# Mutational analysis of a minibinder against a Vibrio TfoX/Sxy family protein

The target was a TfoX/Sxy family DNA transformation protein from Vibrio.

Target sequence: MNKEFLNQCLNLLKRVGEAKYITLFGSYGVFINGNLIGKVIHDDFYVKADEELISFFLHRGISPYCYYKCNGHVVTNYYPVDVDDTKYFFELIHKVMISCESEKLVLSKKVTRFKDLQNLRLSTEKLLLKAGINDVDKLRLVGSVSACLAINQVHNIEINEQFLLSIEGAIRGVHWSTFSQGIRSELWLEYVDARSCIDVVLRCSDCVE

Starting binder sequence: SMKRAFELILERLKDRIPERKVRVVRSIFNFFMLMIKKPKTRREATRFYKKVNAMLQAELAAWRAANQ

Computed backbone of the complex, before any changes:
């Protein structure tokens, strides 16, 4: 894997938004504003293509990234892009970003289970349901901080920052690890402050009837 | 209703306190509305409504003193 080329790609993408990456098996996944927009595989950059972009690439004779597994080969929706053609590169990146936001909107309307949201697992789903947050629309309505306050109250467990961010990421449709430090700090302070206020109110209720 | 009364209090306070404090108060309110719907918390929720109002008035008073 080519870390130097990855850094070159990230430097270009910072002009478009908050660019981040994760290490995958055999590649780097590249994100802008929490959305997976492409991959670095070996020495090449690939963009995630929707049906419209797939047609565009095929019309130009550009083939997708493919690989073999046990019983055949897999055709991906990732297509190579020349990062040195800067105008073309940014035009494609903007199209990919629009496609990711549209896909996220469509998926959010179809999702009926918490465990099927990004960042969330069956164990988290059970915590939310028991806390009275019965569906994804309710979770979006009350927000991540209130959800964590309810989980803390109902289950008597301590909430950590990563757990809070996982729920917020699920609401926004982004991977929790891509949040900026400013967002992380503001959200965590909101939870801590709210928790402290609730603890004081509960204590005063116990002391005075 | 309790939601309507809360929104009126928030409207009076939002321009006088930091944005993060507005978010904190809203998160607390949403938490209490979740807990009120549970039977075991209904009586406590009624008391908490009064205490939430008192807390909001105390926050406003403290903020006024700090900004004089």
């Amino acid at each position: 894997m080519n870390k130097e080329f990855l850094n070159q790609c990230l430097n270009l993408l910072k002009r478009v938004g908050e660019a981040k990456y994760i290490t995958l098996f055999g590649s780097y996944g590249v994100f802008i504003n929490g959305n997976l927009i492409g991959k670095v595989i070996h020495d090449d950059f690939y963009v995630k293509a929707d049906e419209e972009l797939i047609s565009f690439f095929l019309h130009r004779g550009i083939s997708p990234y493919c690989y073999y597994k046990c019983n055949g080969h897999v055709v991906t929706n990732y297509y190579p892009v020349d990062v040195d053609d800067t105008k073309y590169f940014f035009e494609l990146i903007h199209k990919v970003m629009i496609s990711c936001e549209s896909e996220k909107l469509v998926l959010s309307k179809k999702v009926t289970r918490f465990k099927d949201l990004q960042n969330l697992r069956l164990s988290t789903e059970k915590l939310l349901l028991k806390a009275g947050i019965n569906d994804v629309d309710k979770l979006r309505l009350v927000g991540s901080v209130s959800a964590c306050l309810a989980i803390n109250q109902v289950h008597n467990i301590e909430i950590n920052e990563q757990f809070l961010l996982s729920i917020e990421g699920a609401i926004r449709g982004v991977h929790w690890s891509t949040f900026s430090q400013g967002i992380r700090s503001e959200l965590w302070l909101e939870y801590v402050d709210a928790r402290s206020c609730i603890d004081v109110v509960l204590r005063c209720s116990d002391c005075v009837e | 209703s309790m939601k309507r009364a809360f929104e009126l209090i928030l409207e009076r306070l939002k321009d006088r306190i930091p944005e993060r404090k507005v978010r904190v108060v809203r998160s607390i309110f949403n938490f209490f509305m979740l807990m009120i719907k549970k039977p075991k918390t209904r009586r406590e929720a009624t008391r908490f409504y009064k205490k939430v109002n008192a807390m909001l008035q105390a926050e406003l008073a403290a903020w006024r003193a700090a900004n004089q």

All structures and binding effects described here were computed rather than measured, and experiments might show something different.

## 1. S27->E

The binder mutation S27->E, in helix 2, was expected to reduce affinity greatly relative to the starting design, the initial baseline. Serine had rested against target V145 and formed hydrogen bonds with target E190 and the backbone of S146. The mutant could not be placed reliably on the target. Glutamate was probably too long for this snug polar site, and it would also bring a negative charge beside E190.

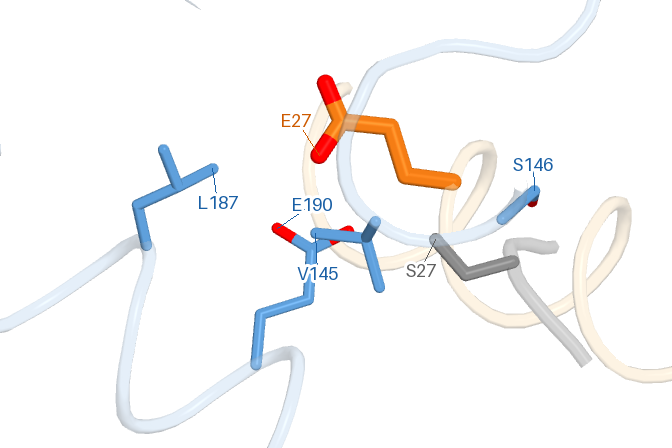
S27->E laid onto the baseline pose, with the old side chain in gray, the new one in orange and target V145, S146, L187 and E190 in blue. Throughout, dashed lines are the polar contacts of just the one model drawn; some don't hold up in repeat predictions, and the text doesn't count them.

## 2. F48->Y

Predicted affinity was essentially unchanged by F48->Y in binder helix 3, and the baseline was kept. Phenylalanine had touched target V201 and L202, whereas tyrosine touched only V201. The position appeared to tolerate an added hydroxyl group without profiting from it.

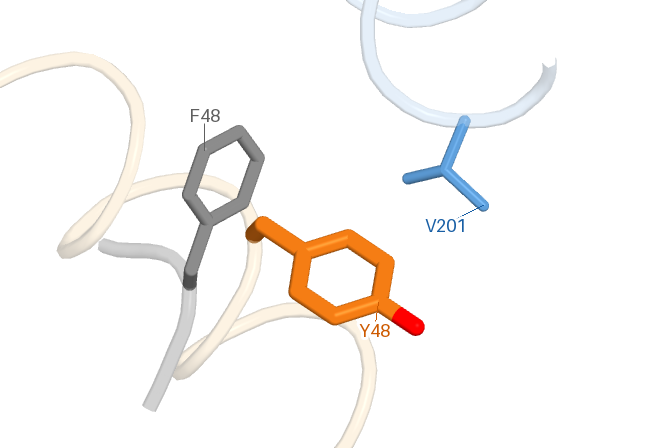
F48->Y beside target V201, with the baseline binder laid onto the mutant pose.

## 3. F48->E

At the same position, F48->E was expected to reduce affinity and was not retained. The phenyl ring had lain against target V201 and L202, but with glutamate no dependable binding mode emerged. A carboxylate is costly to remove from water, and these nonpolar side chains would offer it little in return.

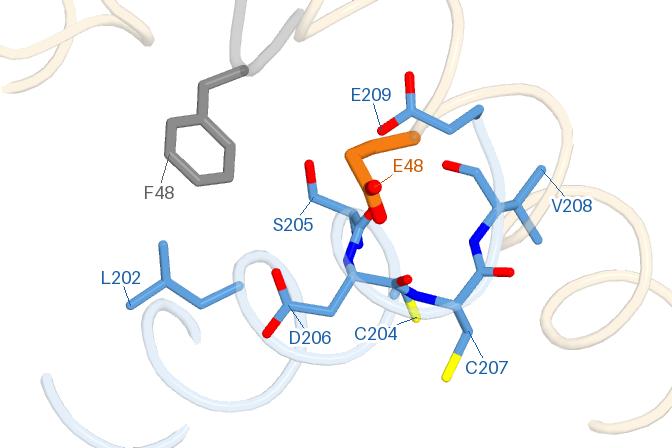
F48->E laid onto the baseline pose, near target L202 and the stretch from C204 to E209.

## 4. F31->Q

A large reduction in affinity was predicted for F31->Q in binder helix 2. The original ring had been seated among target L149, A150, Q153 and I198, and the mutant's placement was uncertain. Flexible, polar glutamine presumably could not replace a broad aromatic surface in this mostly hydrophobic site. The baseline kept F31.

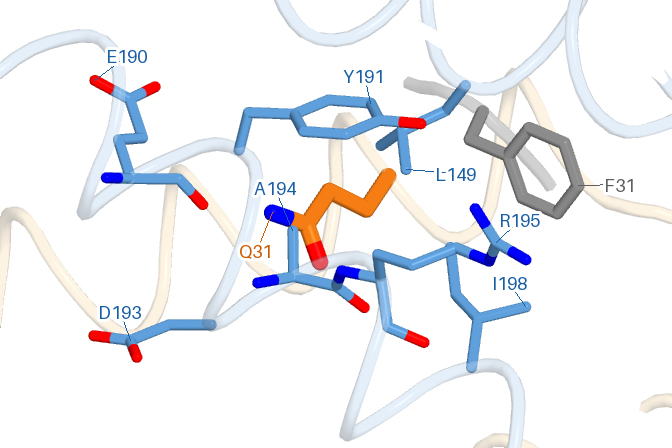
F31->Q laid onto the baseline pose, with target residues including L149, A194 and I198.

## 5. I28->Y

I28->Y, also in helix 2, was expected to reduce affinity and was set aside. Isoleucine had contacted target A194, C197 and I198. Tyrosine kept C197 and I198 and reached V201, but lost A194, suggesting that the long ring fitted this helical surface less closely than a compact, branched side chain.

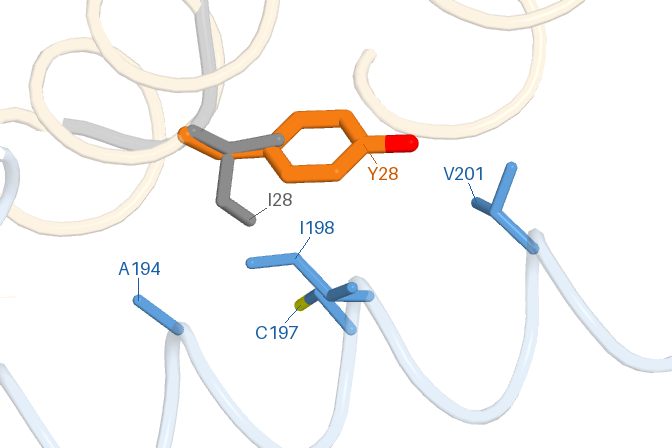
I28->Y with target A194, C197, I198 and V201.

## 6. R23->M/N30->S/K38->V

The helix 2 mutant R23->M/N30->S/K38->V had lower predicted affinity than the baseline and was discarded. Binder R23 had formed salt bridges with target E186 and E190, binder N30 had only grazed target L141, V142 and S146, and binder K38 had donated a hydrogen bond to the backbone of target K130. No reliable complex was obtained for the mutant. Methionine and valine side chains cannot supply those polar interactions, a plausible cause, although the individual effects were not separated.

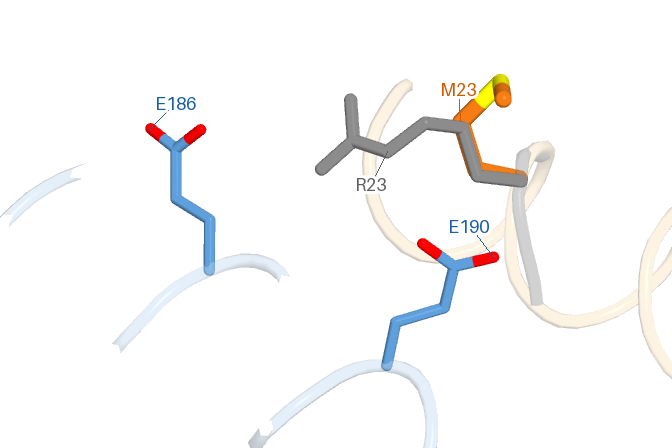
R23->M with target E186 and E190.

## 7. S27->T/N30->Q/M55->Q

S27->T/N30->Q/M55->Q was expected to reduce affinity, so the baseline stood. Binder S27 had occupied the site formed by target V145, S146 and E190, while binder N30 had made only glancing contact and M55, in helix 3, had made none that persisted. The mutant's position on the target was poorly defined. Threonine retains a hydroxyl, but its extra methyl group may have crowded the serine site; either glutamine could also have contributed.

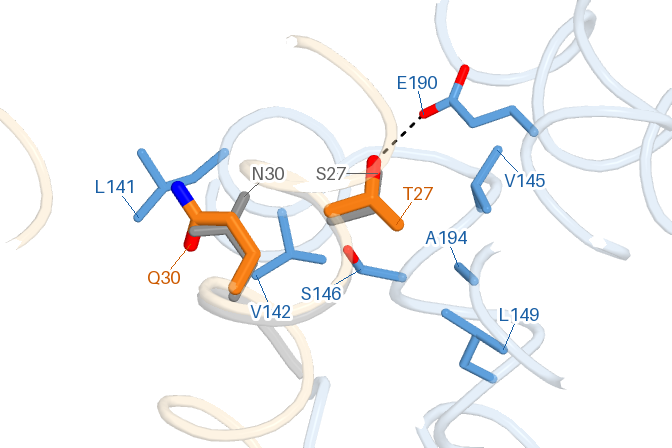
S27->T/N30->Q with target residues including V142, V145, S146 and E190.

## 8. R23->K/R47->D/F48->L

No appreciable change in affinity was expected from R23->K/R47->D/F48->L, which was not adopted. Binder K23 preserved the salt bridge to target E186 but not the one to E190. In helix 3, residue 47 had no persistent contact before or after, and L48 gave up target V201 and L202. Binder R20 also lost its bridge to target E186 and came against L189. Neither the ring at position 48 nor the complete salt-bridge network therefore seemed essential.

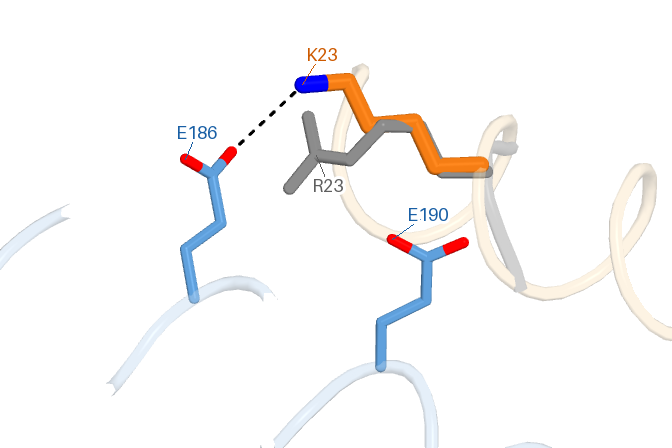
R23->K with target E186 and E190.

## 9. I9->V/K37->E/T41->L

I9->V/K37->E/T41->L was expected to enhance affinity, and all three mutations entered the baseline. Binder K37, in helix 2, had placed a positive charge near target K138; glutamate removed that repulsion without forming a stable contact in this model. In the binder loop, L41 reached target Q153, which threonine had not engaged. Residue 9, in helix 1, remained out of contact.

Elsewhere, binder F32 gained contacts with target V201 and L202, and binder K38 with target A131. Charge relief and added nonpolar surface were both plausible contributors, but no mutation could be credited alone.

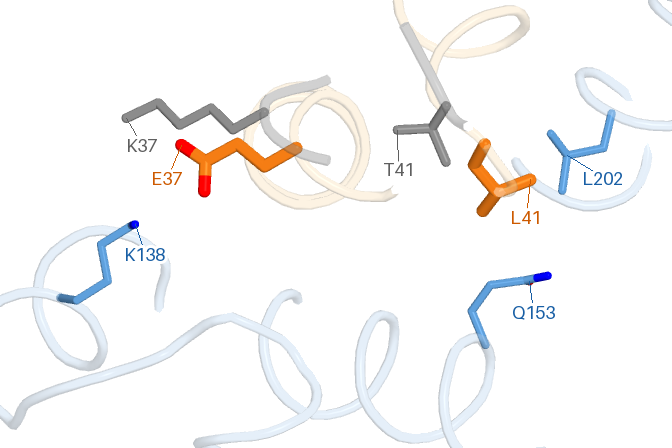
K37->E/T41->L with target K138, Q153 and L202.

## 10. I28->P

Affinity was predicted to fall sharply with I28->P, and isoleucine was retained. Its contacts with target A194, C197 and I198 gave way to a complex with no well-defined arrangement. Proline lacks the amide hydrogen needed for helical hydrogen bonding, so it probably distorted helix 2 as well as removing nonpolar surface.

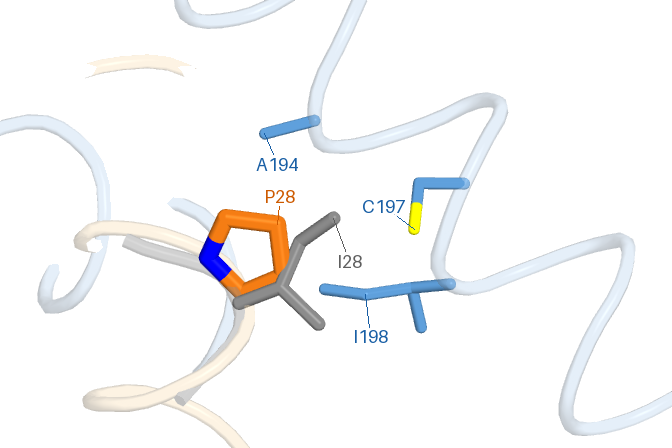
I28->P with target A194, C197 and I198.

## 11. L41->Y

The loop mutation L41->Y was expected to enhance affinity and was carried forward. Like leucine, tyrosine lay against target Q153, while binder K38 replaced binder M35 in contacting target V154. A flat ring with a polar tip may have suited the glutamine amide better than leucine did, although the similar contacts left the reason uncertain.

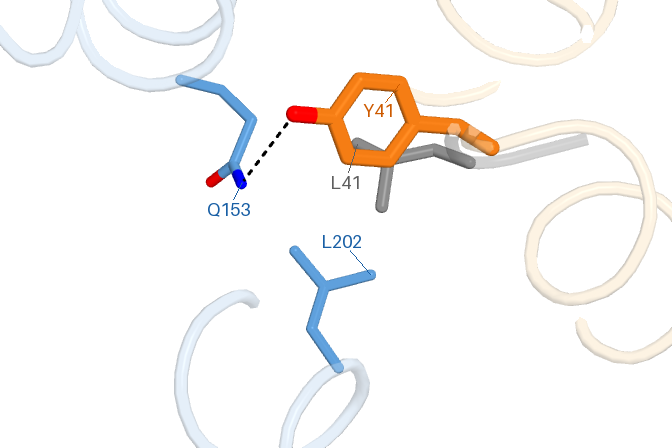
L41->Y with target Q153 and L202.

## 12. R42->A

R42->A, at the start of binder helix 3, lowered the predicted affinity and was not kept. Neither arginine nor alanine touched the target consistently. However, binder F32 lost target V201 and L202, even as binder M35 reached target V154, Y41 reached target L202 and E44 formed a hydrogen bond with target S205. The arginine may have helped position the binder's helices, but these mixed changes did not establish a cause.

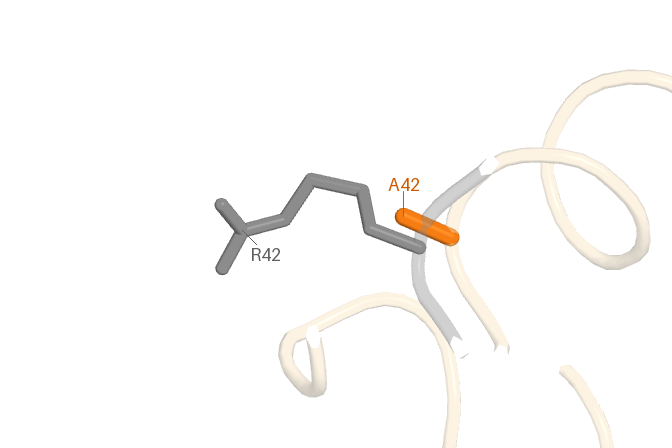
R42->A, with no target residue close enough to be drawn.

## 13. K51->N

K51->N in helix 3 was expected to leave affinity about the same, and the baseline did not change. Lysine had touched target V208 and hydrogen-bonded to its backbone, whereas asparagine made no lasting contact. Binder E44 gained target S205, and binder F32 lost target L202. The lysine interaction, close to the end of the target chain, apparently contributed little.

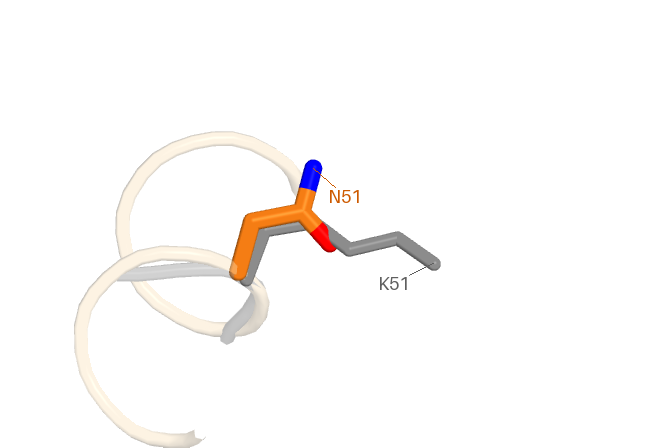
K51->N, with the baseline binder laid onto the mutant pose and no target residue near enough to be drawn.

## 14. I28->F/N30->I/F32->L

Reduced affinity was expected for the helix 2 mutant I28->F/N30->I/F32->L, which was dropped. F28 retained target I198 but lost A194 and C197. I30 touched target V142 and S146 but could not reproduce the asparagine's hydrogen bond to the V142 backbone, and L32 no longer reached target V201 or L202.

The binder also shifted, with its M35 and F48 gaining target Q153 and V201, respectively, and its R20 and E44 losing target L189 and L202. A poor aromatic fit at position 28 would agree with I28->Y, though all three mutations could have mattered.

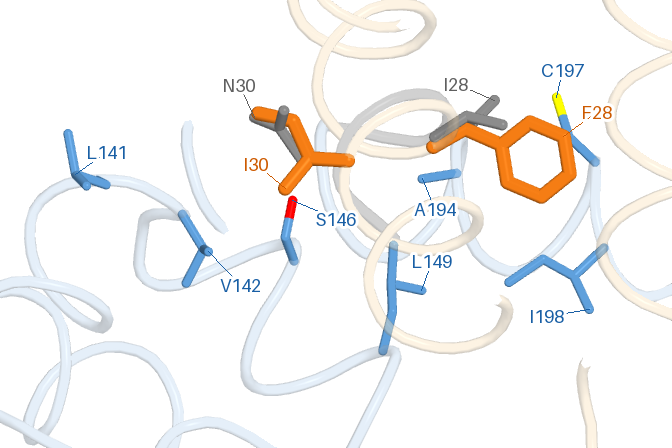
I28->F/N30->I with target residues including V142, S146, A194, C197 and I198.

## 15. L34->F/Y41->E/K51->N

L34->F/Y41->E/K51->N was expected to reduce affinity severely and was not adopted. In the baseline, L34 in helix 2 had nestled against target I133 and V142, Y41 against target Q153, and K51 against target V208. The mutant yielded no trustworthy binding geometry. Because K51->N alone had been roughly neutral, the likelier causes were crowding by F34, replacement of the ring at position 41 with a charge, or both.

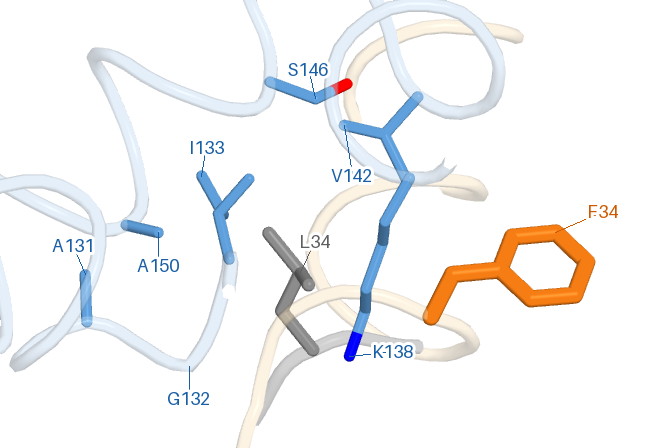
L34->F with target residues including A131, I133, K138 and V142.

## 16. F31->L

With F31->L, predicted affinity dropped steeply, so phenylalanine stayed. Leucine still contacted target L149, A150 and I198 but fell short of Q153. Binder F32 lost target V201 and L202, and binder M35 lost target A150. New contacts from binder F48 to target I198 and V201, and from binder K51 to V201, evidently did not compensate. Together with F31->Q, this suggested that the site required the size and shape of the ring as well as its hydrophobicity.

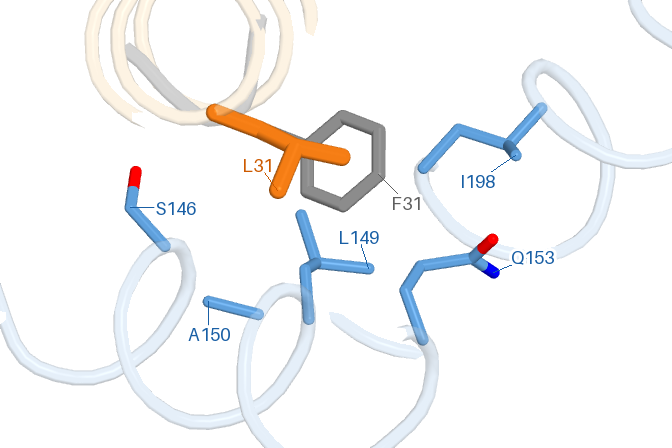
F31->L with target S146, L149, A150, Q153 and I198.

## 17. P39->G

P39->G, in the binder loop, was expected to enhance affinity, and the mutant became the baseline. Neither residue engaged the target persistently. Nearby, binder M35 gained target V154 and binder Y41 gained target L202, while the more distant binder R20 lost target L189. Glycine permits backbone angles that proline forbids, and this freedom may have let the flanking residues settle closer to the target.

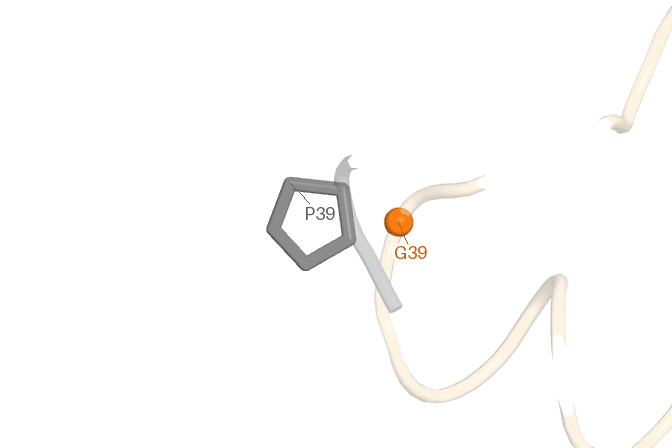
P39->G, with no target residue close enough to be drawn.

## 18. I28->L/Y41->D/R47->E

I28->L/Y41->D/R47->E was expected to reduce affinity greatly, leaving the baseline in place. L28 preserved the contacts with target A194, C197 and I198. In contrast, D41 lost the tyrosine's hydrogen bond to target Q153 and its packing against Q153 and L202, and E47 lost the arginine's contact with target S205. Binder F32 and E44 also separated from L202, although binder R20, K51 and M55 gained target L189, V201 and C197, respectively. Loss of the tyrosine was a likely contributor, as in mutant 15, but neither mutant isolated it.

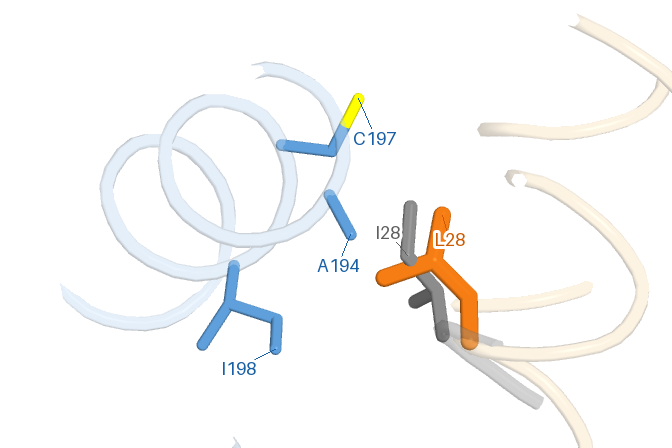
I28->L with target A194, C197 and I198.

## Final design and target preferences

The best design was mutant 17, which carried I9->V/K37->E/P39->G/T41->Y relative to the start. It was expected to have much higher affinity than the starting binder, and its interface was modelled with confidence.

Final binder sequence: SMKRAFELVLERLKDRIPERKVRVVRSIFNFFMLMIEKGKYRREATRFYKKVNAMLQAELAAWRAANQ

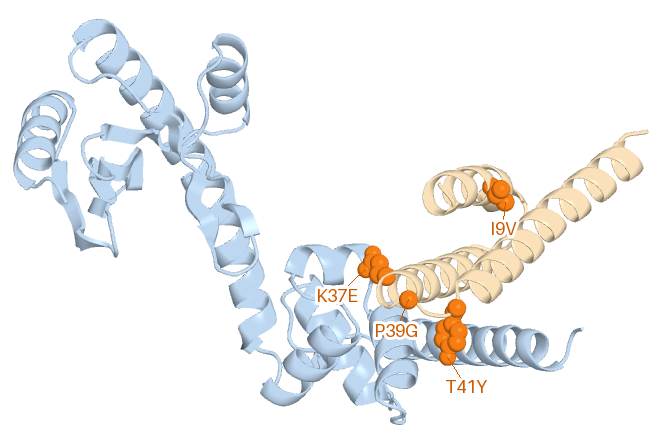
The final complex, with the target in pale blue, the binder in pale orange and side chains that differ from the start as orange spheres.

The predictions favored a binder whose helix 2 laid closely fitted side chains along a largely nonpolar target surface. The clearest preferences were phenylalanine at position 31, against target L149, A150, Q153 and I198; isoleucine at 28, against target A194, C197 and I198; and a small, hydrogen-bonding serine at 27. Binder V24, F32, L34 and M35 extended the nonpolar face, although none was tested alone.

Around this core, the favored design matched the target's charges. Binder R20 paired with target E186 and D193, binder R23 with target E186 and E190, and binder E37 with target K138. Binder N30 and K38 added hydrogen bonds to the target backbone. In the loop, the predictions preferred glycine to proline at 39 and tyrosine to leucine at 41, where the ring spanned target Q153 and L202. Positions 48 and 51 tolerated the uncharged replacements tried.

The predictions argued against a smaller or polar residue at binder position 31, proline or an aromatic ring at 28, and glutamate at 27 or 48. Acidic residues at 41 were probably unfavorable too. They also favored keeping binder R42, which, like position 39, influenced predicted affinity without a lasting target contact of its own.